# Fitting a minibinder to glucose 1-dehydrogenase

How can a small protein cover exposed hydrophobic side chains while satisfying the charges around them? That was the problem posed by this site on glucose 1-dehydrogenase from Novosphingobium, where a tryptophan and several methionines lay among acidic residues and loops with accessible backbone.

The target sequence was: MEPSPEIAARFSLEGKVAVVTGAASGLGREASRLLSEAGARVVLADVDTAGLEETAATLRQAGGNPVTVPTNVADRSDMEALADAAVRKCGRLDCWVNSAGVTLWAGVMEASSEEAERVVAINMMGTYWGCAAAGRVMKEQGGGGAIVNISSTAGDSPVPTLSVYGMTKAGVNQLTRVCAKEFGGFGVRVNAVVPGWIDTPINTSMYRDASGAVDPEMRGQVMEQMAALSPLGLTGEAVDIAMAVLYLASDASRFVTGETLRVSGGV

The starting binder, with 81 residues, was: SDPEARREIFRALQEHSGLDHPAPSFPLTASLMQPDNPDKGPSSRRYLARLARENPELREALRRIAESASPELRARIEAVL

The predicted pose of the binder on its target:
């Protein structure tokens, strides 16, 4: 038996336009793929233009019609231009995913001003600019919308060396709640996904060599140790986060706003 | 070899760093192995240097690993000792 028309319609993004930042790799790439397969036309944004074309090719191969827009999320004018491009090139803006992010693994006393400020500019202010740009366009357009921010369990659970990273993700959580209250009056929902340990390039570079080849013994050790932290005995995959993004972007979550949805295997 | 050194550095961190969480050992190892990675750069190595100062067994293990590492990796390890 096929899903009922109501269930299918609740998760469908047919006729919708979605912007995804950080789309060149990792969670943003996978979110872009799922949103496109749910029927959205996806605007792919990142500084890495080669990675954007890889993501775009993947989406086209599955029948999507993506648009790529080189974007530095730390630059407010770039984020405003990105929101305008969605309307100009695709006719509307319905969903916005703030997925661009970087890590810094440094003790509080050891983090340099430059490294810490880069993480703040990308993770926290980049999300701020995205919310502001998306909110403006969605308000002007009418008809509501959905904004999904990618946070982290490091934003509410301490991990040594993830001080500035965790600080920025805690900031994303509070920004999400504030935007939900400010934007609710014009029908825009704002939520965050809070991932645990996910097997993506941001986390996997530690067991890859310069060619990108995986050290399987070290990967096995990482996966075993991180899985042991989960009540499910698992680590996450990019698709696990992307499914949560799809839920929060779609009408399946039409009564959900201001929430931080933990997708961590119970960590 | 440098792949062996990577595994030995990781083990030394797991055994001798005193960290209560497993996750930092991986990027701290990568900070020595991947000098051009901007996400695992100088601040990670400064933290590792403090860990080595505070944990003599870690410092000694890293010194031994440096003796058999490639010249570039040896220089990076010695910089945190």
């Amino acid at each position: 038996m096929e899903p009922s028309p109501e269930i299918a319609a609740r998760f469908s993004l047919e006729g919708k336009v979605a912007v995804v930042t950080g789309a060149a790799s990792g969670l943003g790439r996978e979110a872009s793929r799922l949103l496109s397969e749910a029927g959205a036309r996806v605007v792919l944004a990142d500084v890495d233009t080669a990675g954007l074309e890889e993501t775009a090719a993947t989406l086209r191969q599955a029948g999507g019609n993506p648009v790529t827009v080189p974007t530095n999320v730390a630059d407010r004018s770039d984020m405003e231009a990105l929101a305008d491009a969605a309307v100009r090139k695709c006719g509307r803006l319905d969903c916005w995913v703030n997925s661009a992010g970087v890590t810094l693994w440094a003790g509080v006393m050891e983090a340099s001003s430059e490294e810490a400020e880069r993480v703040v500019a990308i993770n926290m202010m980049g999300t701020y600019w995205g919310c502001a740009a998306a909110g403006r366009v969605m308000k002007e357009q009418g008809g509501g919308g959905a904004i999904v921010n990618i946070s982290s369990t490091a934003g509410d659970s301490p991990v040594p060396t993830l001080s500035v990273y965790g600080m920025t993700k805690a900031g994303v959580n509070q920004l999400t709640r504030v935007c939900a209250k400010e934007f609710g009056g014009f029908g825009v929902r704002v939520n965050a996904v809070v991932p645990g340990w996910i097997d993506t390039p941001i986390n996997t570079s530690m067991y890859r060599d310069a060619s990108g080849a995986v050290d399987p013994e070290m990967r096995g050790q990482v996966m075993e140790q991180m899985a042991a932290l989960s009540p499910l005995g698992l680590t996450g995959e990019a698709v696990d986060i992307a499914m949560a993004v799809l839920y929060l972007a779609s009408d399946a979550s039409r009564f959900v706003t201001g929430e931080t949805l933990r997708v961590s295997g119970g960590v | 070899s440098d792949p062996e050194a990577r595994r030995e550095i990781f083990r030394a961190l797991q055994e001798h760093s005193g960290l209560d969480h497993p996750a930092p050992s991986f990027p701290l190892t990568a900070s020595l192995m991947q000098p051009d990675n901007p996400d695992k750069g100088p601040s990670s190595r400064r933290y590792l240097a403090r860990l080595a100062r505070e944990n003599p067994e870690l410092r000694e293990a890293l010194r031994r690993i440096a003796e058999s590492a490639s010249p570039e990796l040896r220089a990076r390890i010695e910089a945190v000792l």

A script chose the edits, applying each step to the best design so far. Every structure and every effect on binding came from a computational prediction, and none was measured. In what follows, residues numbered above 100 belong to the target, and the others to the binder.

## The surface around the target's Trp105

The first step, S44F+Y47T, changed helix 3. Ser44 had hydrogen-bonded to the backbone of the target's Trp105, and Tyr47 had rested against Gly107, Glu110 and Thr161. Predicted affinity was essentially unchanged, so the starting design stayed. Phe44 lay against Leu104 and Trp105, while Thr47 kept Glu110 and hydrogen-bonded to the Gly107 backbone. These contacts may have compensated for the missing tyrosine ring.

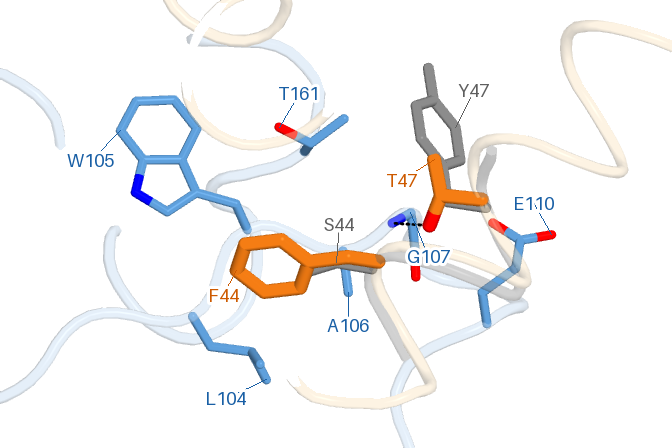
S44F+Y47T, with old side chains in gray, new ones in orange, and target residues including Trp105 and Glu110 in blue. Throughout, dashed lines are the polar contacts of just the one model drawn; the description keeps to bonds found in a majority of the models.

Next, P24L+P27V replaced two prolines in helix 2. Pro24 had touched Val159 and Pro160, and Pro27 had touched Trp105 and Met206. The variant performed about equally in silico and was set aside. Leu24 reached Trp105, Pro160 and Thr161, while Val27 kept only Trp105, suggesting an even trade of hydrophobic contacts.

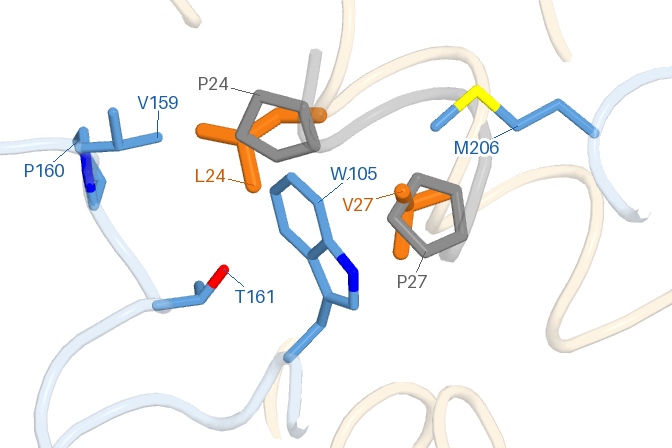
P24L+P27V beside the target's Trp105, Pro160 and Met206.

H21K+D39F+Y47K altered loop residue His21, which lay against Val159, loop residue Asp39, which grazed Thr103 and Trp105, and Tyr47 in its place by Glu110. Predicted affinity decreased sharply, and the edits were dropped. The binder could not be placed reliably, so there were no new contacts to explain the loss.

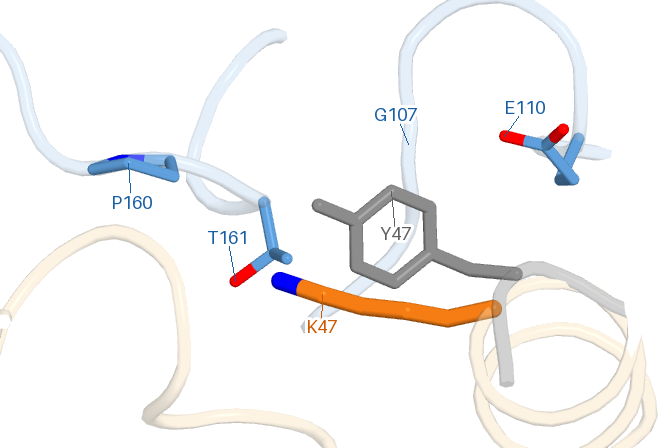
Y47K laid onto the earlier design's pose, near the target's Gly107, Glu110 and Thr161.

In P3R+K40V, Pro3 of helix 1 had lacked a steady partner, while loop residue Lys40 had hydrogen-bonded to Ser205. The pair was predicted to stabilize the complex and gave the best design so far. Arg3 formed a salt bridge with Asp209, Val40 settled against Trp105, and the backbones of Asp39 and Trp105 became hydrogen-bonded. Charge pairing, better cover for the tryptophan, or both could have helped.

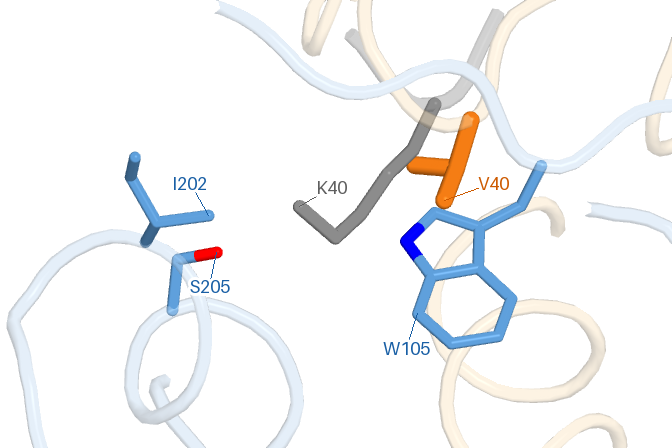
K40V with the target's Trp105, Ile202 and Ser205.

## The acidic edges

Y47H+R50L returned to helix 3, where Tyr47 contacted Gly107, Glu110 and Thr161, and Arg50 touched Met109 and paired with Glu110. This variant underperformed by a wide margin in silico and was discarded. His47 hydrogen-bonded to Glu110 but lost Thr161, and Leu50 hardly reached Glu110. Giving up a salt bridge and some packing together probably cost more than the hydrogen bond returned.

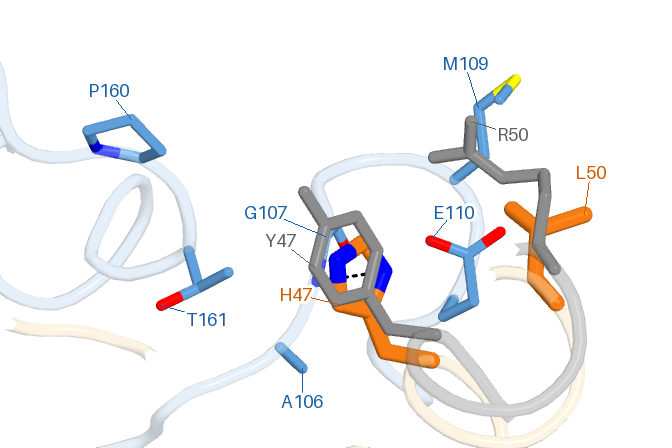
Y47H+R50L facing the target's Gly107, Met109, Glu110 and Thr161.

Then came R7K+P42M+S44D. Arg7 in helix 1 had formed salt bridges with Asp215 and Glu217. In helix 3, Pro42 had brushed Glu115 and Ser44 had bonded to the Trp105 backbone. Predicted affinity decreased, and nothing was kept. Lys7 retained only Glu217, Met42 found no steady partner, and residues 39 and 44 both lost their hydrogen bonds to Trp105. Those losses plausibly outweighed gains elsewhere, including a salt bridge from Arg3 to Glu217.

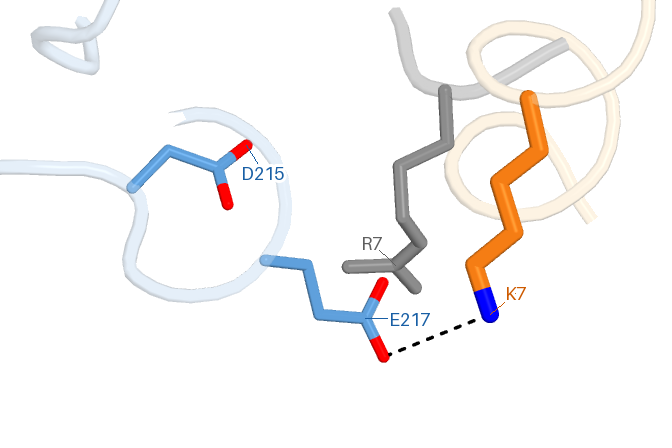
R7K next to the target's Asp215 and Glu217.

## The methionine-rich face

F10L+F26W exchanged two aromatic residues: Phe10 in helix 1, against Met218 and Gln221, and Phe26 in helix 2, against Met206 and Val222. Predicted affinity held level, and the pair was not adopted. Leu10 only skimmed Gln221, whereas Trp26 extended onto Met218 and Gln221 and hydrogen-bonded to Gln225. The larger ring appeared to take over surface that position 10 had vacated.

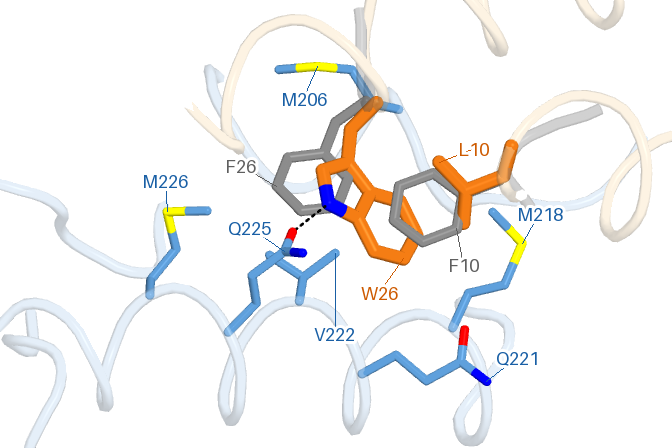
F10L+F26W among the target's Met206, Met218, Gln221 and Gln225.

R3Y+P22F+F26R involved Arg3, paired with Asp209, Pro22 in helix 2, against Leu229, and Phe26, still on Met206 and Val222. The combination was predicted to destabilize the complex and was rejected. Tyr3 hydrogen-bonded to Asp215, Phe22 spread over Gln225, Met226 and Leu229, and Arg26 reached the Asn203 backbone. The lost salt bridge may have mattered, as may placing the charge of Arg26 among Met206, Tyr207, Met218 and Val222.

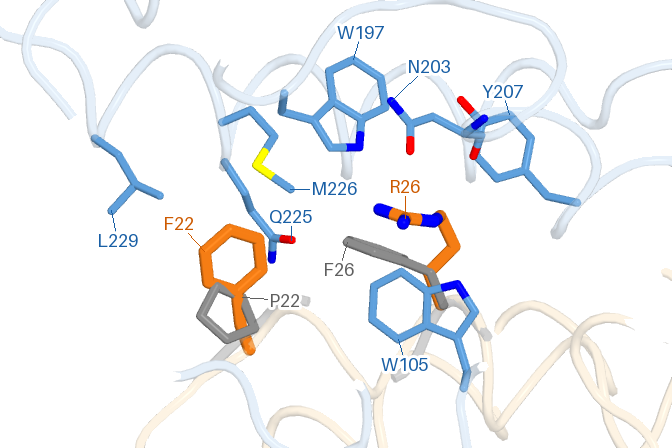
P22F+F26R with the target's Asn203, Tyr207, Met226 and Leu229.

H21K+F26W revisited His21, beside Val159, and Phe26, on Met206 and Val222. In silico it roughly matched the best design so far, which stayed in place. Lys21 had no lasting contact, while Trp26 added Trp197, Tyr207 and Met226. Position 26 evidently had room for a larger aromatic ring, and H21K now seemed unlikely to explain the third step's loss alone.

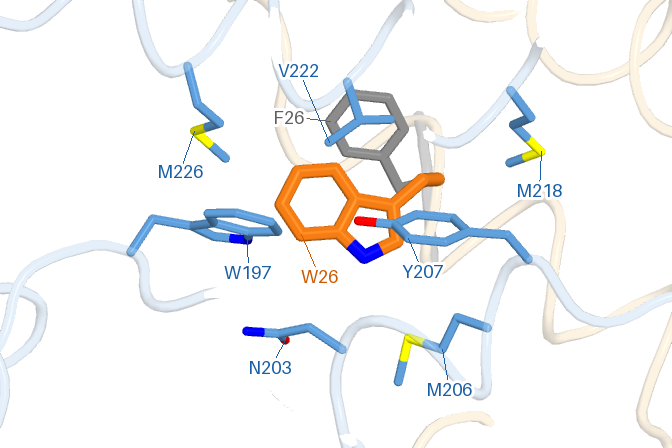
F26W amid the target's Trp197, Met206, Tyr207 and Met226.

## The binder's central loop and the surrounding helices

V40L+Y47R changed the valine on Trp105 and the tyrosine on Gly107, Glu110 and Thr161. A large decrease in predicted affinity followed, and neither edit survived. Leu40 made only glancing contact with Trp105, the backbone bond from Asp39 disappeared, and Arg47 lost Gly107 without forming a salt bridge to Glu110. A disturbed loop could have contributed, although replacing Tyr47 had now accompanied three steep losses.

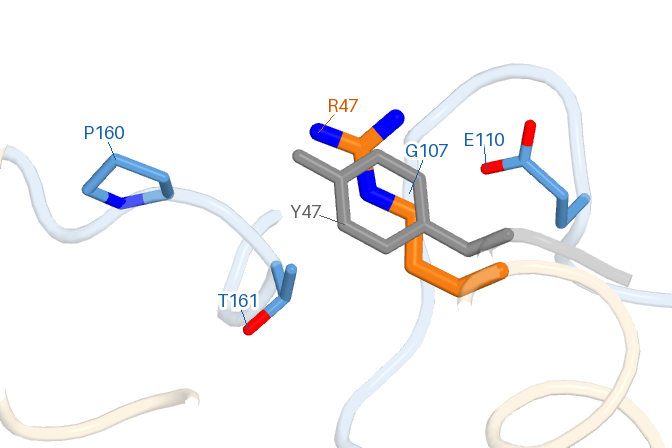
Y47R near the target's Gly107, Glu110 and Thr161.

Before R6H+D39Y+R46K, Arg6 in helix 1 had bonded to the Tyr207 backbone and touched Asp209, Asp215 and Met218. Asp39 had bonded to the Trp105 backbone, and Arg46 in helix 3 to that of Glu110. Predicted stability scarcely moved, so the edits were left behind. His6 lay against Tyr207 and Met218, and Lys46 still touched Glu110. Tyr39 made a backbone hydrogen bond with Thr103 and covered Pro201, Ile202 and Ser205, perhaps offsetting the lost bonds.

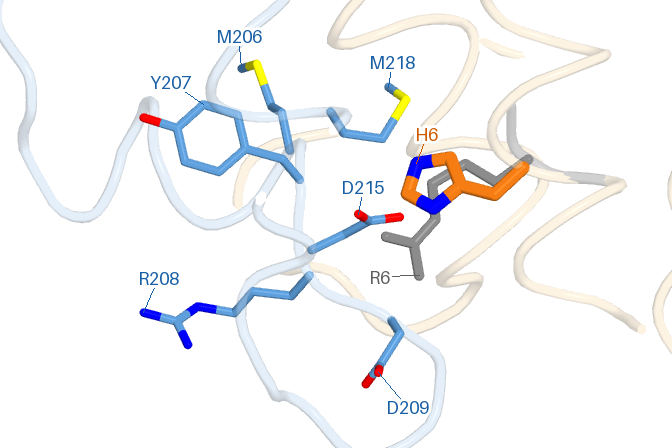
R6H alongside the target's Tyr207, Asp209, Asp215 and Met218.

R6Q+P27A replaced that same Arg6, on Tyr207, Asp209, Asp215 and Met218, along with Pro27, on Trp105 and Met206. Predicted affinity increased, and both edits were carried forward. Gln6 hydrogen-bonded to the backbones of Tyr207 and Arg208 while keeping Met218. Ala27 stayed on Trp105, which Pro24 now also reached. An amide may have suited that stretch of backbone, or alanine may have let helix 2 settle better.

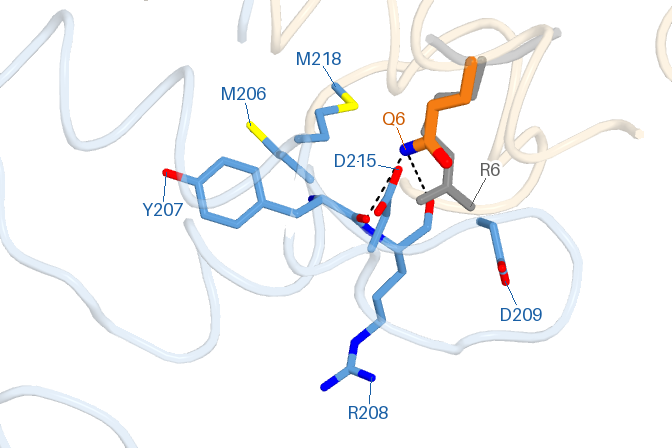
R6Q with the target's Tyr207, Arg208 and Met218.

E8Q+F10V+N37D followed. Glu8 in helix 1 had no regular partner, Phe10 now contacted Met218 and Val222, and loop residue Asn37 grazed Ser205. This variant outperformed its parent in silico and became the best design so far. The edited positions explained little: Gln8 remained free, Val10 kept only Met218, and Asp37 still grazed Ser205. Although some contacts elsewhere vanished, Arg3 gained a salt bridge with Asp215 and Arg7 reached Met218, so helix 1 may have seated more favorably.

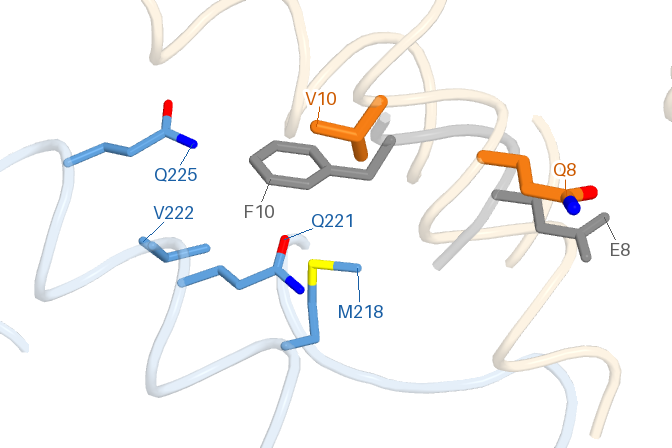
E8Q+F10V and the target's Met218, Gln221 and Val222.

## The rim of the site

P22Q+P38W replaced Pro22, by then against Gln225, Met226 and Leu229, and loop residue Pro38, against Arg118. The edits were predicted to destabilize the complex and were not retained. Trp38 touched Leu104, Glu115, Arg118 and Val119, but Gln22 only brushed the proline's former partners, and Asp39 lost a salt bridge with Arg118. The added bulk apparently could not make up for those losses.

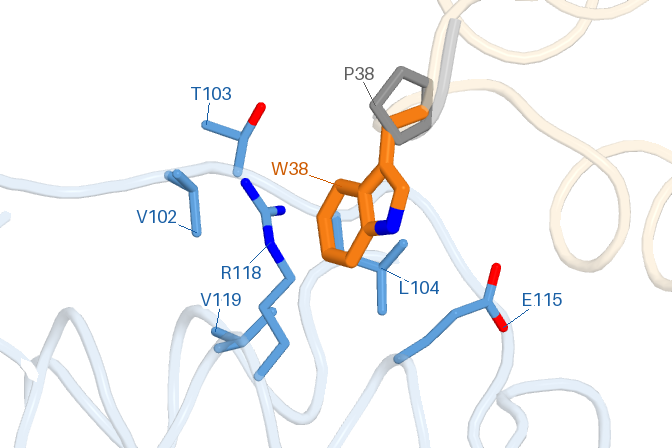
P38W beside the target's Leu104, Glu115, Arg118 and Val119.

S1Y+R3Y changed the amino terminus, where Ser1 made no steady contact and Arg3 paired with both Asp209 and Asp215. The variant underperformed in silico and was set aside. Tyr1 remained unengaged, and Tyr3 merely leaned on Asp215. The likeliest reason was the removal of positive charge from this acidic loop of the target.

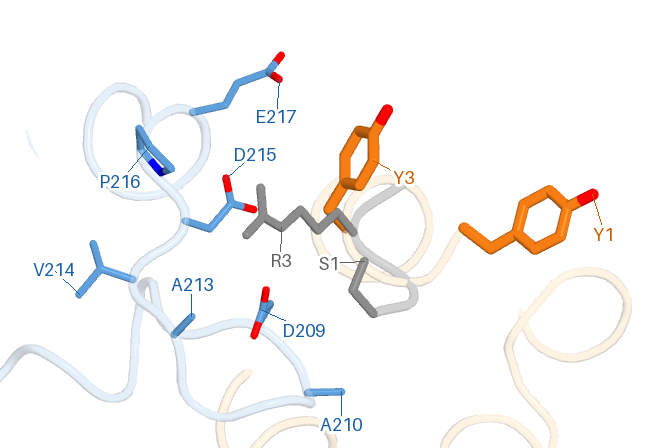
S1Y+R3Y near the target's Asp209, Asp215 and Glu217.

## The whole interface

The overall best design combined P3R+K40V, R6Q+P27A and E8Q+F10V+N37D. It far outperformed the start in silico, and its interface was predicted with confidence.

Its sequence was: SDREAQRQIVRALQEHSGLDHPAPSFALTASLMQPDDPDVGPSSRRYLARLARENPELREALRRIAESASPELRARIEAVL

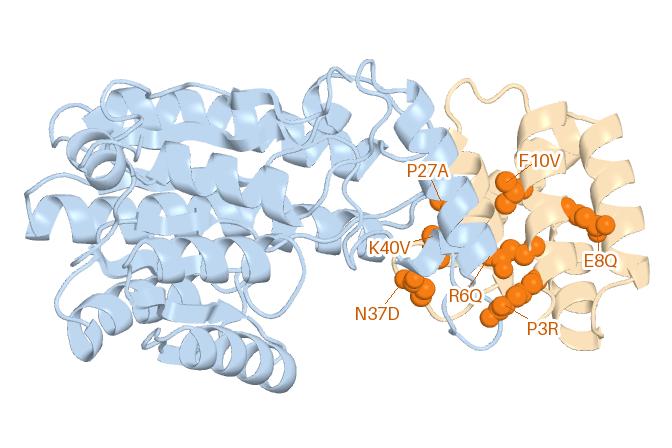
The final complex, with the target in pale blue, the binder in pale orange, and side chains that differ from the start as orange spheres.

So what did this target want? Because edits always came in groups, each preference remained an inference. Opposite the target's Asp209, Asp215 and Glu217, the predictions favored arginines at binder positions 3 and 7, with a glutamine at 6 to bond to nearby backbone. On the methionine-rich face, they favored proline at 22 and an aromatic ring at 26, while valine sufficed at 10.

Around the target's Trp105, they favored compact nonpolar residues, Ala27 and Val40, with Ser44 and the main chain of Asp39 hydrogen-bonding to its backbone. Near Glu110, they favored keeping Tyr47 and Arg50, although threonine at 47 was tolerated alongside Phe44.

The predictions argued most strongly against combinations with lysine, histidine or arginine at 47. They also disfavored those that put tyrosine at 3, replaced Pro22, or brought a charge to 26 or 44.